The binder covers a patch of a flowering-plant bis(5'-adenosyl)-triphosphatase where several loops meet a few strands and helices. Histidines and arginines mingle there with small polar and nonpolar side chains. Every structure and binding effect described here comes from computation, and none has been measured at the bench.

Target sequence: MDTVAGSKYRFGPHEIDERQVFRTSPLSFAIVNIRHTRPGHVLVCPKRLVKRFADLSPDETSDLWIMAKEIGARVEQYHRASSLTFTIQDGPHSGQTVPHVHVHIVPRRKEDFENNDNNKGMMNAKNETLDLDIERKDRTMEEMAQEAKEYRALFS

Starting binder sequence: SIQELMELAEDVENVYIEIGIGPKEAQGVAQQFTNDYVEFMEKYEAGEATEEDMKNYRKKLEYYYKELMKIFRRQQ

This is the structural model for those sequences.
Amino acid sequence: MDTVAGSKYRFGPHEIDERQVFRTSPLSFAIVNIRHTRPGHVLVCPKRLVKRFADLSPDETSDLWIMAKEIGARVEQYHRASSLTFTIQDGPHSGQTVPHVHVHIVPRRKEDFENNDNNKGMMNAKNETLDLDIERKDRTMEEMAQEAKEYRALFS
Amino acid sequence: SIQELMELAEDVENVYIEIGIGPKEAQGVAQQFTNDYVEFMEKYEAGEATEEDMKNYRKKLEYYYKELMKIFRRQQ
């Protein structure tokens, strides 16, 4: 990998450490998330800082979705999932919070249903004592780098 | 700071995306979030957001995150 050290990749206003990047193509790159609650939720972005989906060139559009297709298949299998969500939030009223086109890839499976959690789910939903700093704990760069390393291995 | 607010908003979006298809209450929370996000960011980019506006917006984002996390955990 001939990736240059430093801020070679940007995701909107964020500089991306190359250790978060697990796949690149001529026009796109893929990163692991700093904070996620569902394993395998990854992002695929064009390298160019393009805000809206309609502003992608045809080559960028094709490159982006080919990469999303390849990554989706592998993270689905890796996480023993059985389905995928691919989504683009395009524009502020669609919930786009980072002004840079990106495909969310979320592997999904039927969750194990545990009887003791079924009745407690309503109780947890009404609990207002959640500590946001604990709930939103950032992953360390080491944790992100390890996840990215695992995903890189899926393409060798 | 505005960076912290941007990151919290990104986390709200991520939880909603991870919930996926299903609960109508998640859709309602996401719509309220989106409306407040757009309103605040327009005010901020115009240079009109006060410290009180940022505090109130943070409280709203915290509420949305908590509500979506409650919904998310019920799916688990």

The binder is a 76-residue minibinder with three helices. Each design mutates the incumbent, the best binder so far, and is compared with it. Mutated positions always belong to the binder, and the residues they contact belong to the target.

Design 1 changes E to L at position 18, in the first helix, and F to I at position 72, in the third. E18 hydrogen-bonds to the target's T37, R38 and H41, while F72 rests on T37. Computed binding goes down, and the starting binder stays. The variant cannot be placed reliably on the target. Leucine's inability to form side-chain hydrogen bonds is a plausible cause, though the other mutation may contribute.

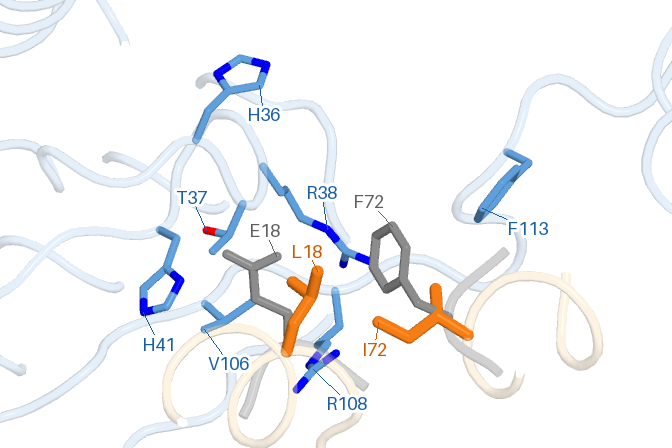
E to L at position 18 and F to I at position 72 near target T37, R38 and H41, with old side chains gray, new ones orange and target residues blue. In every panel, a dashed line is a polar contact in that particular model; the text counts only contacts that most of the models share.

Design 2 combines A to S at position 9, where the first helix grazes target T97, with E to T at position 18, beside T37, R38 and H41. The pair is predicted to be neutral and is not kept. S9 remains marginal, and T18 still hydrogen-bonds to T37 and H41, suggesting that a short polar side chain can serve here.

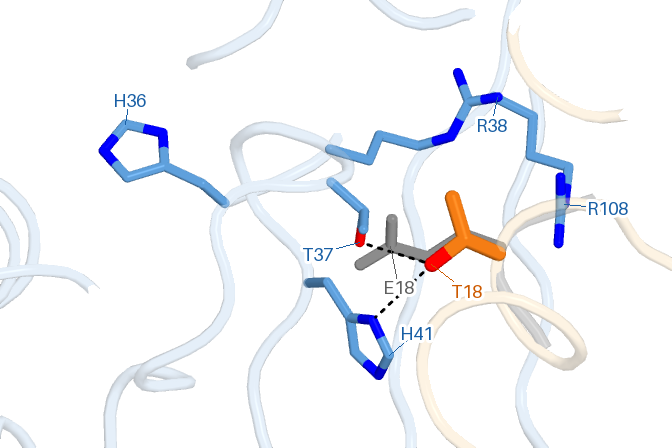
E to T at position 18, with target T37, R38 and H41.

Design 3 has E to D at position 18, at the same polar site, and Y to F at position 37. In the second helix, Y37 lies against target T97 and hydrogen-bonds to its backbone. The modelled interface improves, making this the incumbent. D18 preserves the hydrogen bonds with a shorter side chain, and F37 keeps the packing without the hydroxyl. Aspartate may hold the network with less flexibility, but neither mutation is tested alone.

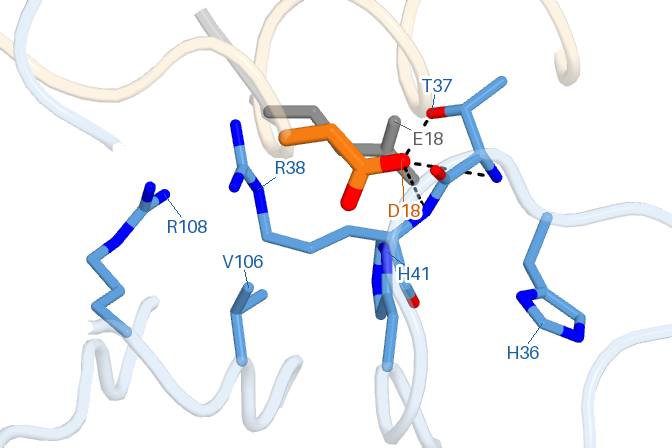
E to D at position 18, with target T37, R38 and H41.

Design 4 makes two mutations in the first helix, A to K at position 9 and I to L at position 17. A9 skims target T97, whereas I17 nestles among H41, T87, Q89 and H104. The result falls far behind in the prediction, with no dependable binding orientation. Lysine may be too large for its space, or leucine's different branching may fit the pocket poorly.

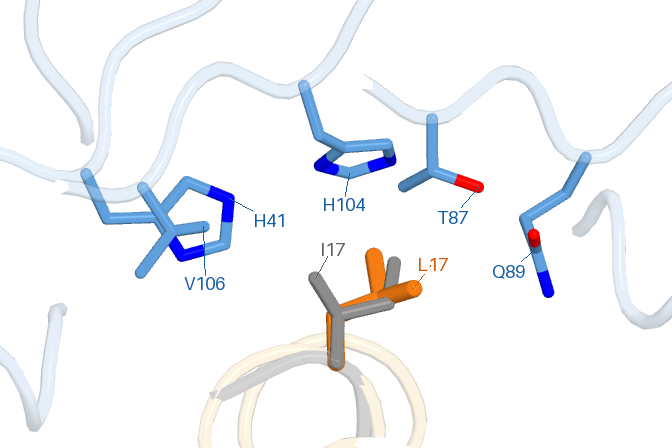
I to L at position 17, overlaid on the earlier design's pose, among target H41, T87, Q89 and H104.

Design 5 introduces Q to H at position 3, which has no lasting target contact, and I to P at position 21, a loop residue that brushes target F113. It is expected to be a stronger binder and becomes the incumbent. H3 stays unengaged and P21 only grazes T85, so their contacts do not explain the gain. Proline might stiffen the loop.

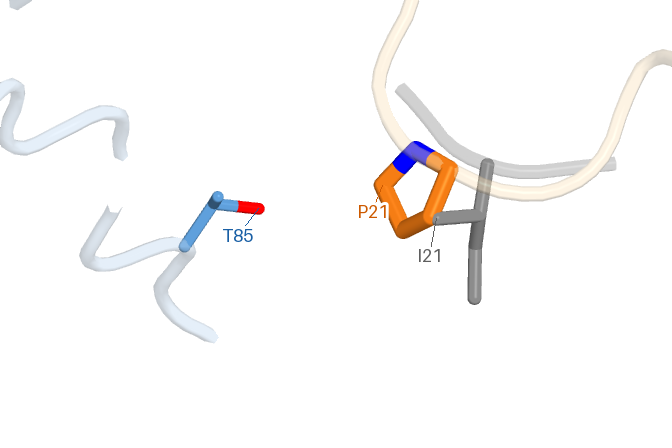
I to P at position 21, beside target T85.

Design 6 carries one mutation, E to F at position 10 in the first helix. E10 hydrogen-bonds to target H14 and touches V98. Computed binding goes up, and F10 is carried forward. The ring gives up the hydrogen bond and settles against F11, L43 and V98. Covering this nonpolar cluster is probably worth more than the polar contact.

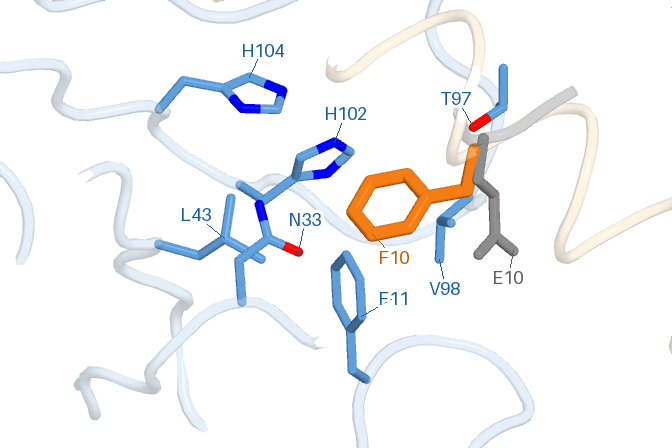
E to F at position 10, with target F11, L43 and V98.

Design 7 pairs E to A at position 4, which has no steady partner, with F to E at position 10, whose ring covers target F11, L43 and V98. The modelled interface deteriorates. A4 makes no contact, and E10 recovers the bond to H14 but leaves F11 and L43. This mirrors the previous design and points again to the value of the ring.

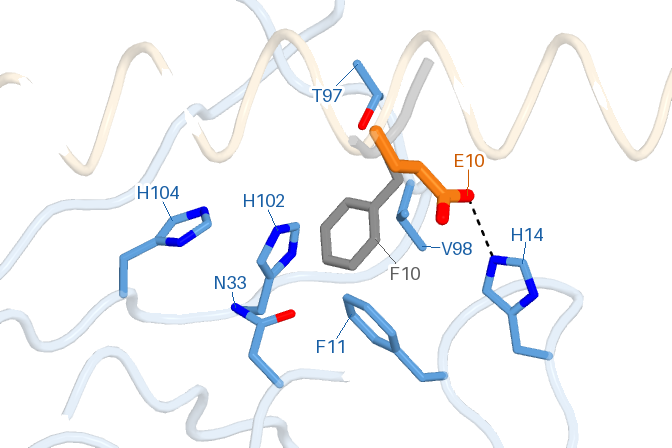
F to E at position 10, with target F11, H14 and V98.

Design 8 changes N to Q at position 14, in the first helix, and R to P at position 73, in the third. N14 hydrogen-bonds to target N33 and touches H41, and R73 forms a salt bridge with E135. Together they are predicted to be deleterious. Q14 adds a hydrogen bond to H41, but P73 loses the salt bridge. Proline may also disturb the helix, and the longer glutamine may crowd its site.

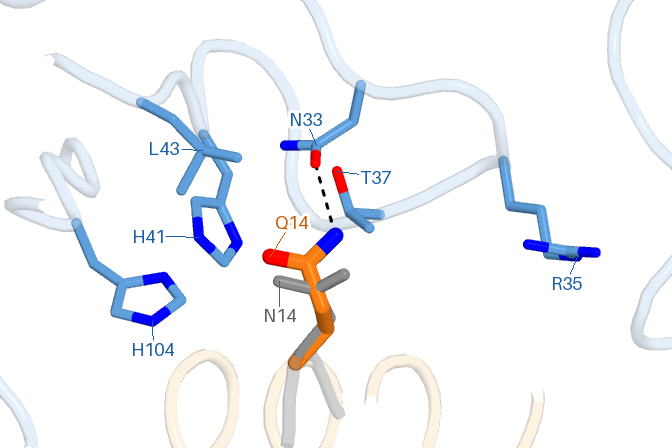
N to Q at position 14, with target N33 and H41.

Design 9 combines F to I at position 10, on the nonpolar cluster, with Y to R at position 65. From the third helix, Y65 lies along target L132, E135 and R136. Computed binding drops sharply. I10 reaches only V98, and R65 touches only R136, another positive residue. Incomplete coverage of the cluster and charge repulsion could both contribute.

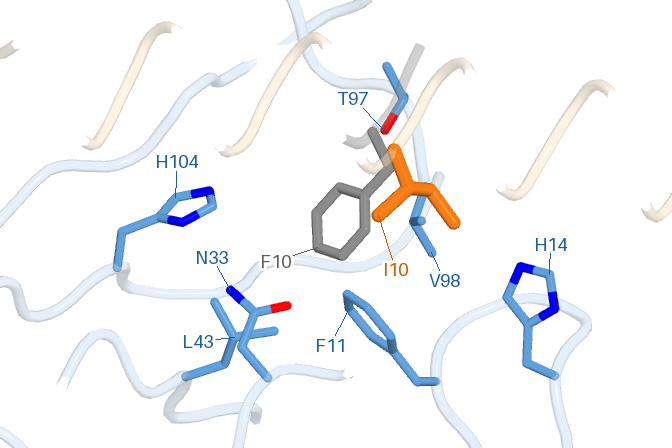
F to I at position 10, with target F11, L43 and V98.

Design 10 alters the third helix with M to L at position 69 and F to Y at position 72. Both old residues touch target T37, and F72 also meets R38. The prediction is essentially level, so the incumbent stays. L69 loses contact and Y72 retains only R38, which suggests that their packing on T37 matters little.

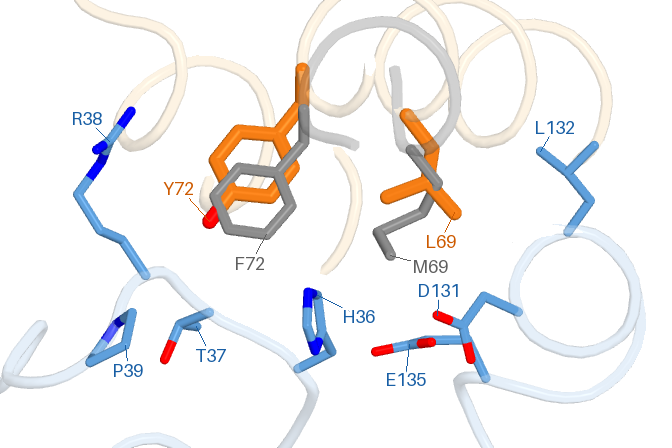
M to L at position 69 and F to Y at position 72, near target T37 and R38.

Design 11 has F to Y at position 10, against target F11, L43 and V98, and K to D at position 70, a third-helix residue with no stable contact in the incumbent. It is expected to be a weaker binder. Y10 hydrogen-bonds to N33 and trades L43 for I34, while D70 remains unengaged. The hydroxyl may pull the ring from its preferred seat, although the charge reversal could matter too.

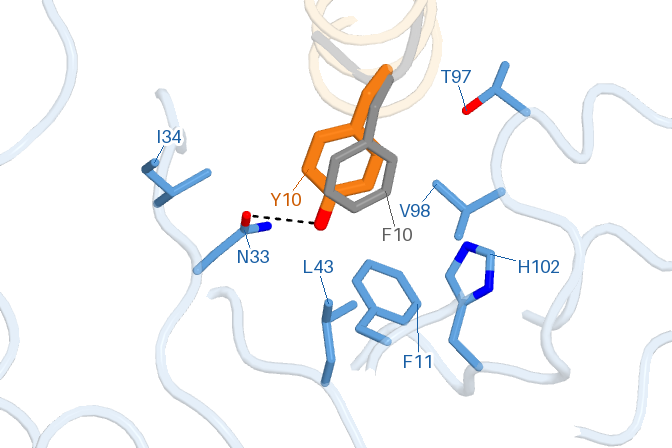
F to Y at position 10, with target F11, N33, I34 and V98.

Design 12 introduces K to E at position 66 and R to A at position 74, both in the third helix. K66 leans on target L132, and R74 just reaches M123. Computed binding hardly moves, and neither is adopted. Both contacts disappear, so they seem dispensable.

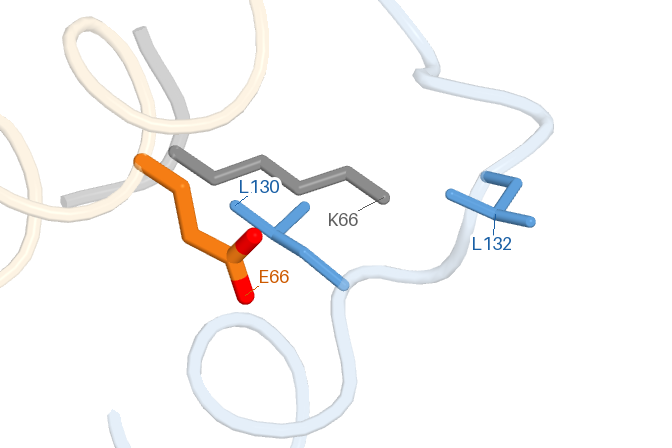
K to E at position 66, near target L130 and L132.

Design 13 changes I to T at position 17 and D to E at position 18. I17 occupies the pocket of target H41, T87, Q89 and H104, and D18 hydrogen-bonds to T37 and H41. This one comes out behind in the prediction. T17 gains a hydrogen bond to Q89 but loses T87, and E18 maintains the polar network with broader packing. A less well filled pocket may be responsible, as may undoing part of design 3.

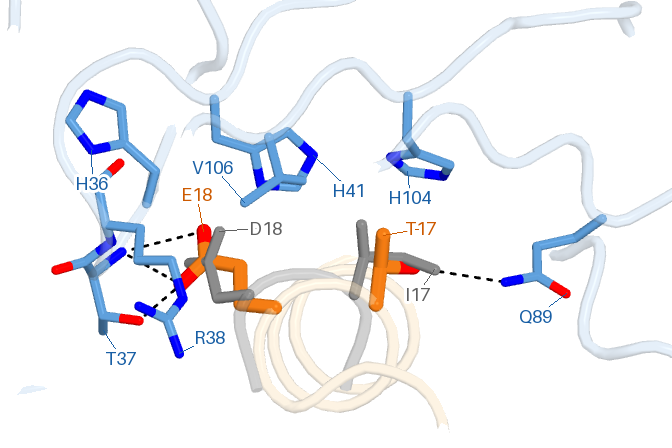
I to T at position 17 and D to E at position 18, with target T37, R38, H41, Q89 and H104.

Design 14 makes a single mutation, G to R at position 20, in the loop after the first helix. G20 lightly touches target R108. The mutation is predicted to be deleterious, even though R20 hydrogen-bonds to the backbone of R109. The turn may need glycine's conformational freedom, or the added positive charge may be unwelcome near the target's arginines.

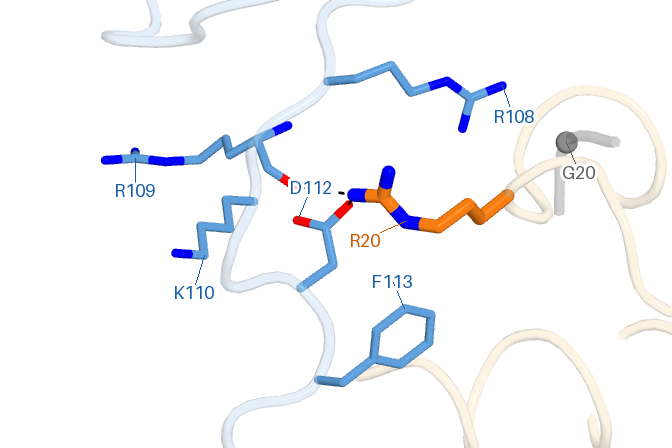
G to R at position 20, with target R108, R109 and K110.

Design 15 pairs Y to D at position 65, which covers target L132, E135 and R136, with F to L at position 72, which meets T37 and R38. The modelled interface holds about steady, and the incumbent remains. L72 makes only faint contact. D65 forms a salt bridge with R136, while the binder's D11 loses its own, so the new pairing may simply replace an old one.

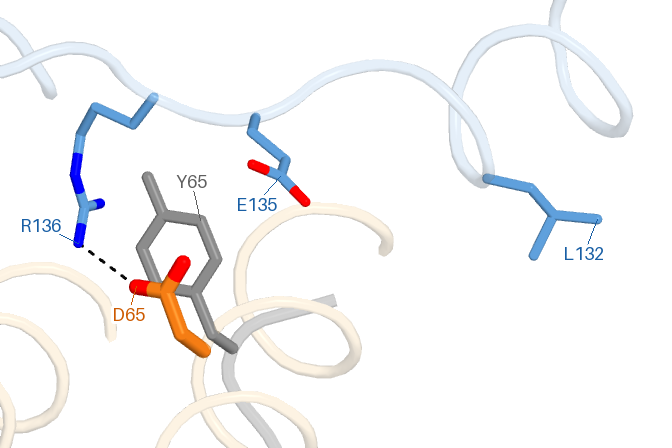
Y to D at position 65, with target L132, E135 and R136.

Design 16 combines P to N at position 23, in the first loop, with M to K at position 54, in the third helix. Neither old residue has a persistent target contact. The design comes out ahead in the prediction and takes over as incumbent. The new residues also lack contacts, although the binder's P21 now rests on target F113 and its D18 on T37. Any effect is presumably indirect, perhaps through the loop's shape.

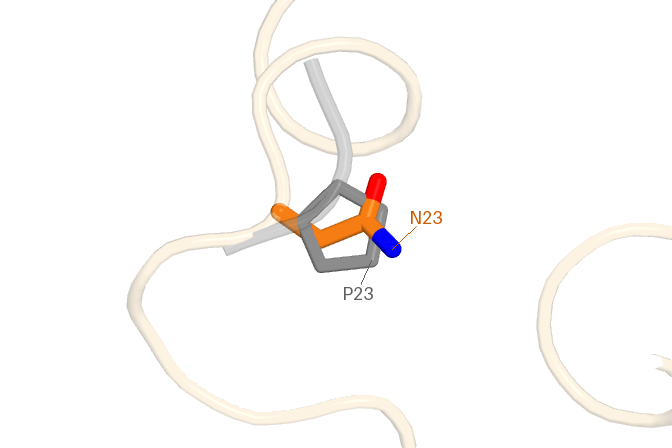
P to N at position 23, with no target residue near enough to draw.

Design 17 has M to E at position 69, which now only grazes target E135, and R to K at position 73, which touches M123 and pairs with E135. Predicted binding is much the same, and the pair is dropped. E69 is unengaged and K73 merely brushes I134. The salt bridge thus appears expendable, making its loss alone an unlikely explanation for design 8.

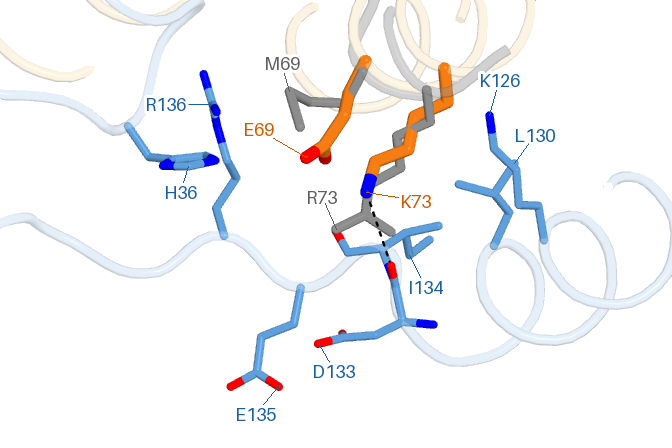
M to E at position 69 and R to K at position 73, near target I134 and E135.

Design 18 changes M to T at position 6, where the first helix touches target P13, and Y to N at position 65, which lies on L132 and R136. The outcome is neutral in the prediction, leaving the incumbent in place. T6 shifts to H14, and N65 only skims R35. As in design 15, the tyrosine seems replaceable.

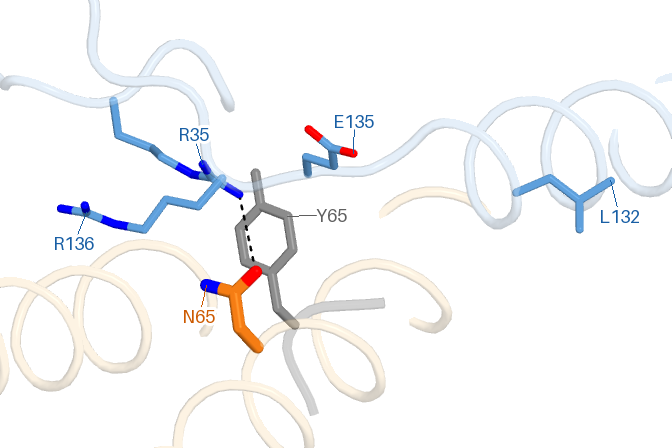
Y to N at position 65, with target R35, L132 and R136.

The best binder overall is design 16, which is predicted to bind far more strongly than the start and has a confidently modelled interface. It carries H3, F10, D18, P21, N23, F37 and K54.

Final binder sequence: SIHELMELAFDVENVYIDIGPGNKEAQGVAQQFTNDFVEFMEKYEAGEATEEDKKNYRKKLEYYYKELMKIFRRQQ

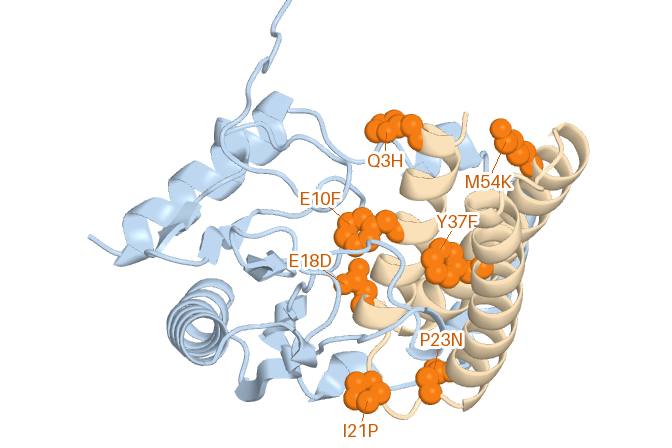
The whole final complex, with the target pale blue, the binder pale orange and side chains that differ from the start as orange spheres.

The predictions favor an interface carried by the binder's first helix. The clearest preference is phenylalanine at position 10, covering target F11, L43 and V98. Designs with glutamate, isoleucine or tyrosine there all fall behind. They also favor keeping isoleucine at position 17, in the pocket by H41 and H104, and a hydrogen-bonding side chain at position 18, facing T37, R38 and H41. Aspartate is the one retained there, though its advantage is never isolated.

Around this core, the final model has the binder's D11 paired with target R35 and R136, its E13 hydrogen-bonded to T97, H102 and H104, and its N14 bonded to N33. D11 and E13 are never mutated, so their importance is inferred from structure alone. The second helix adds nonpolar packing, with the binder's F37 and V38 on the target stretch from P92 to T97.

The third helix appears more tolerant, accepting several substitutions at positions 65, 69 and 72 without predicted gain or loss. The predictions argue against arginine in place of glycine at position 20. On the weaker evidence of paired mutations, they also discourage lysine at 9, glutamine at 14, leucine at 18, arginine at 65 and proline at 73. Throughout, they favor a side chain that fits its site over one that merely adds a hydrogen bond.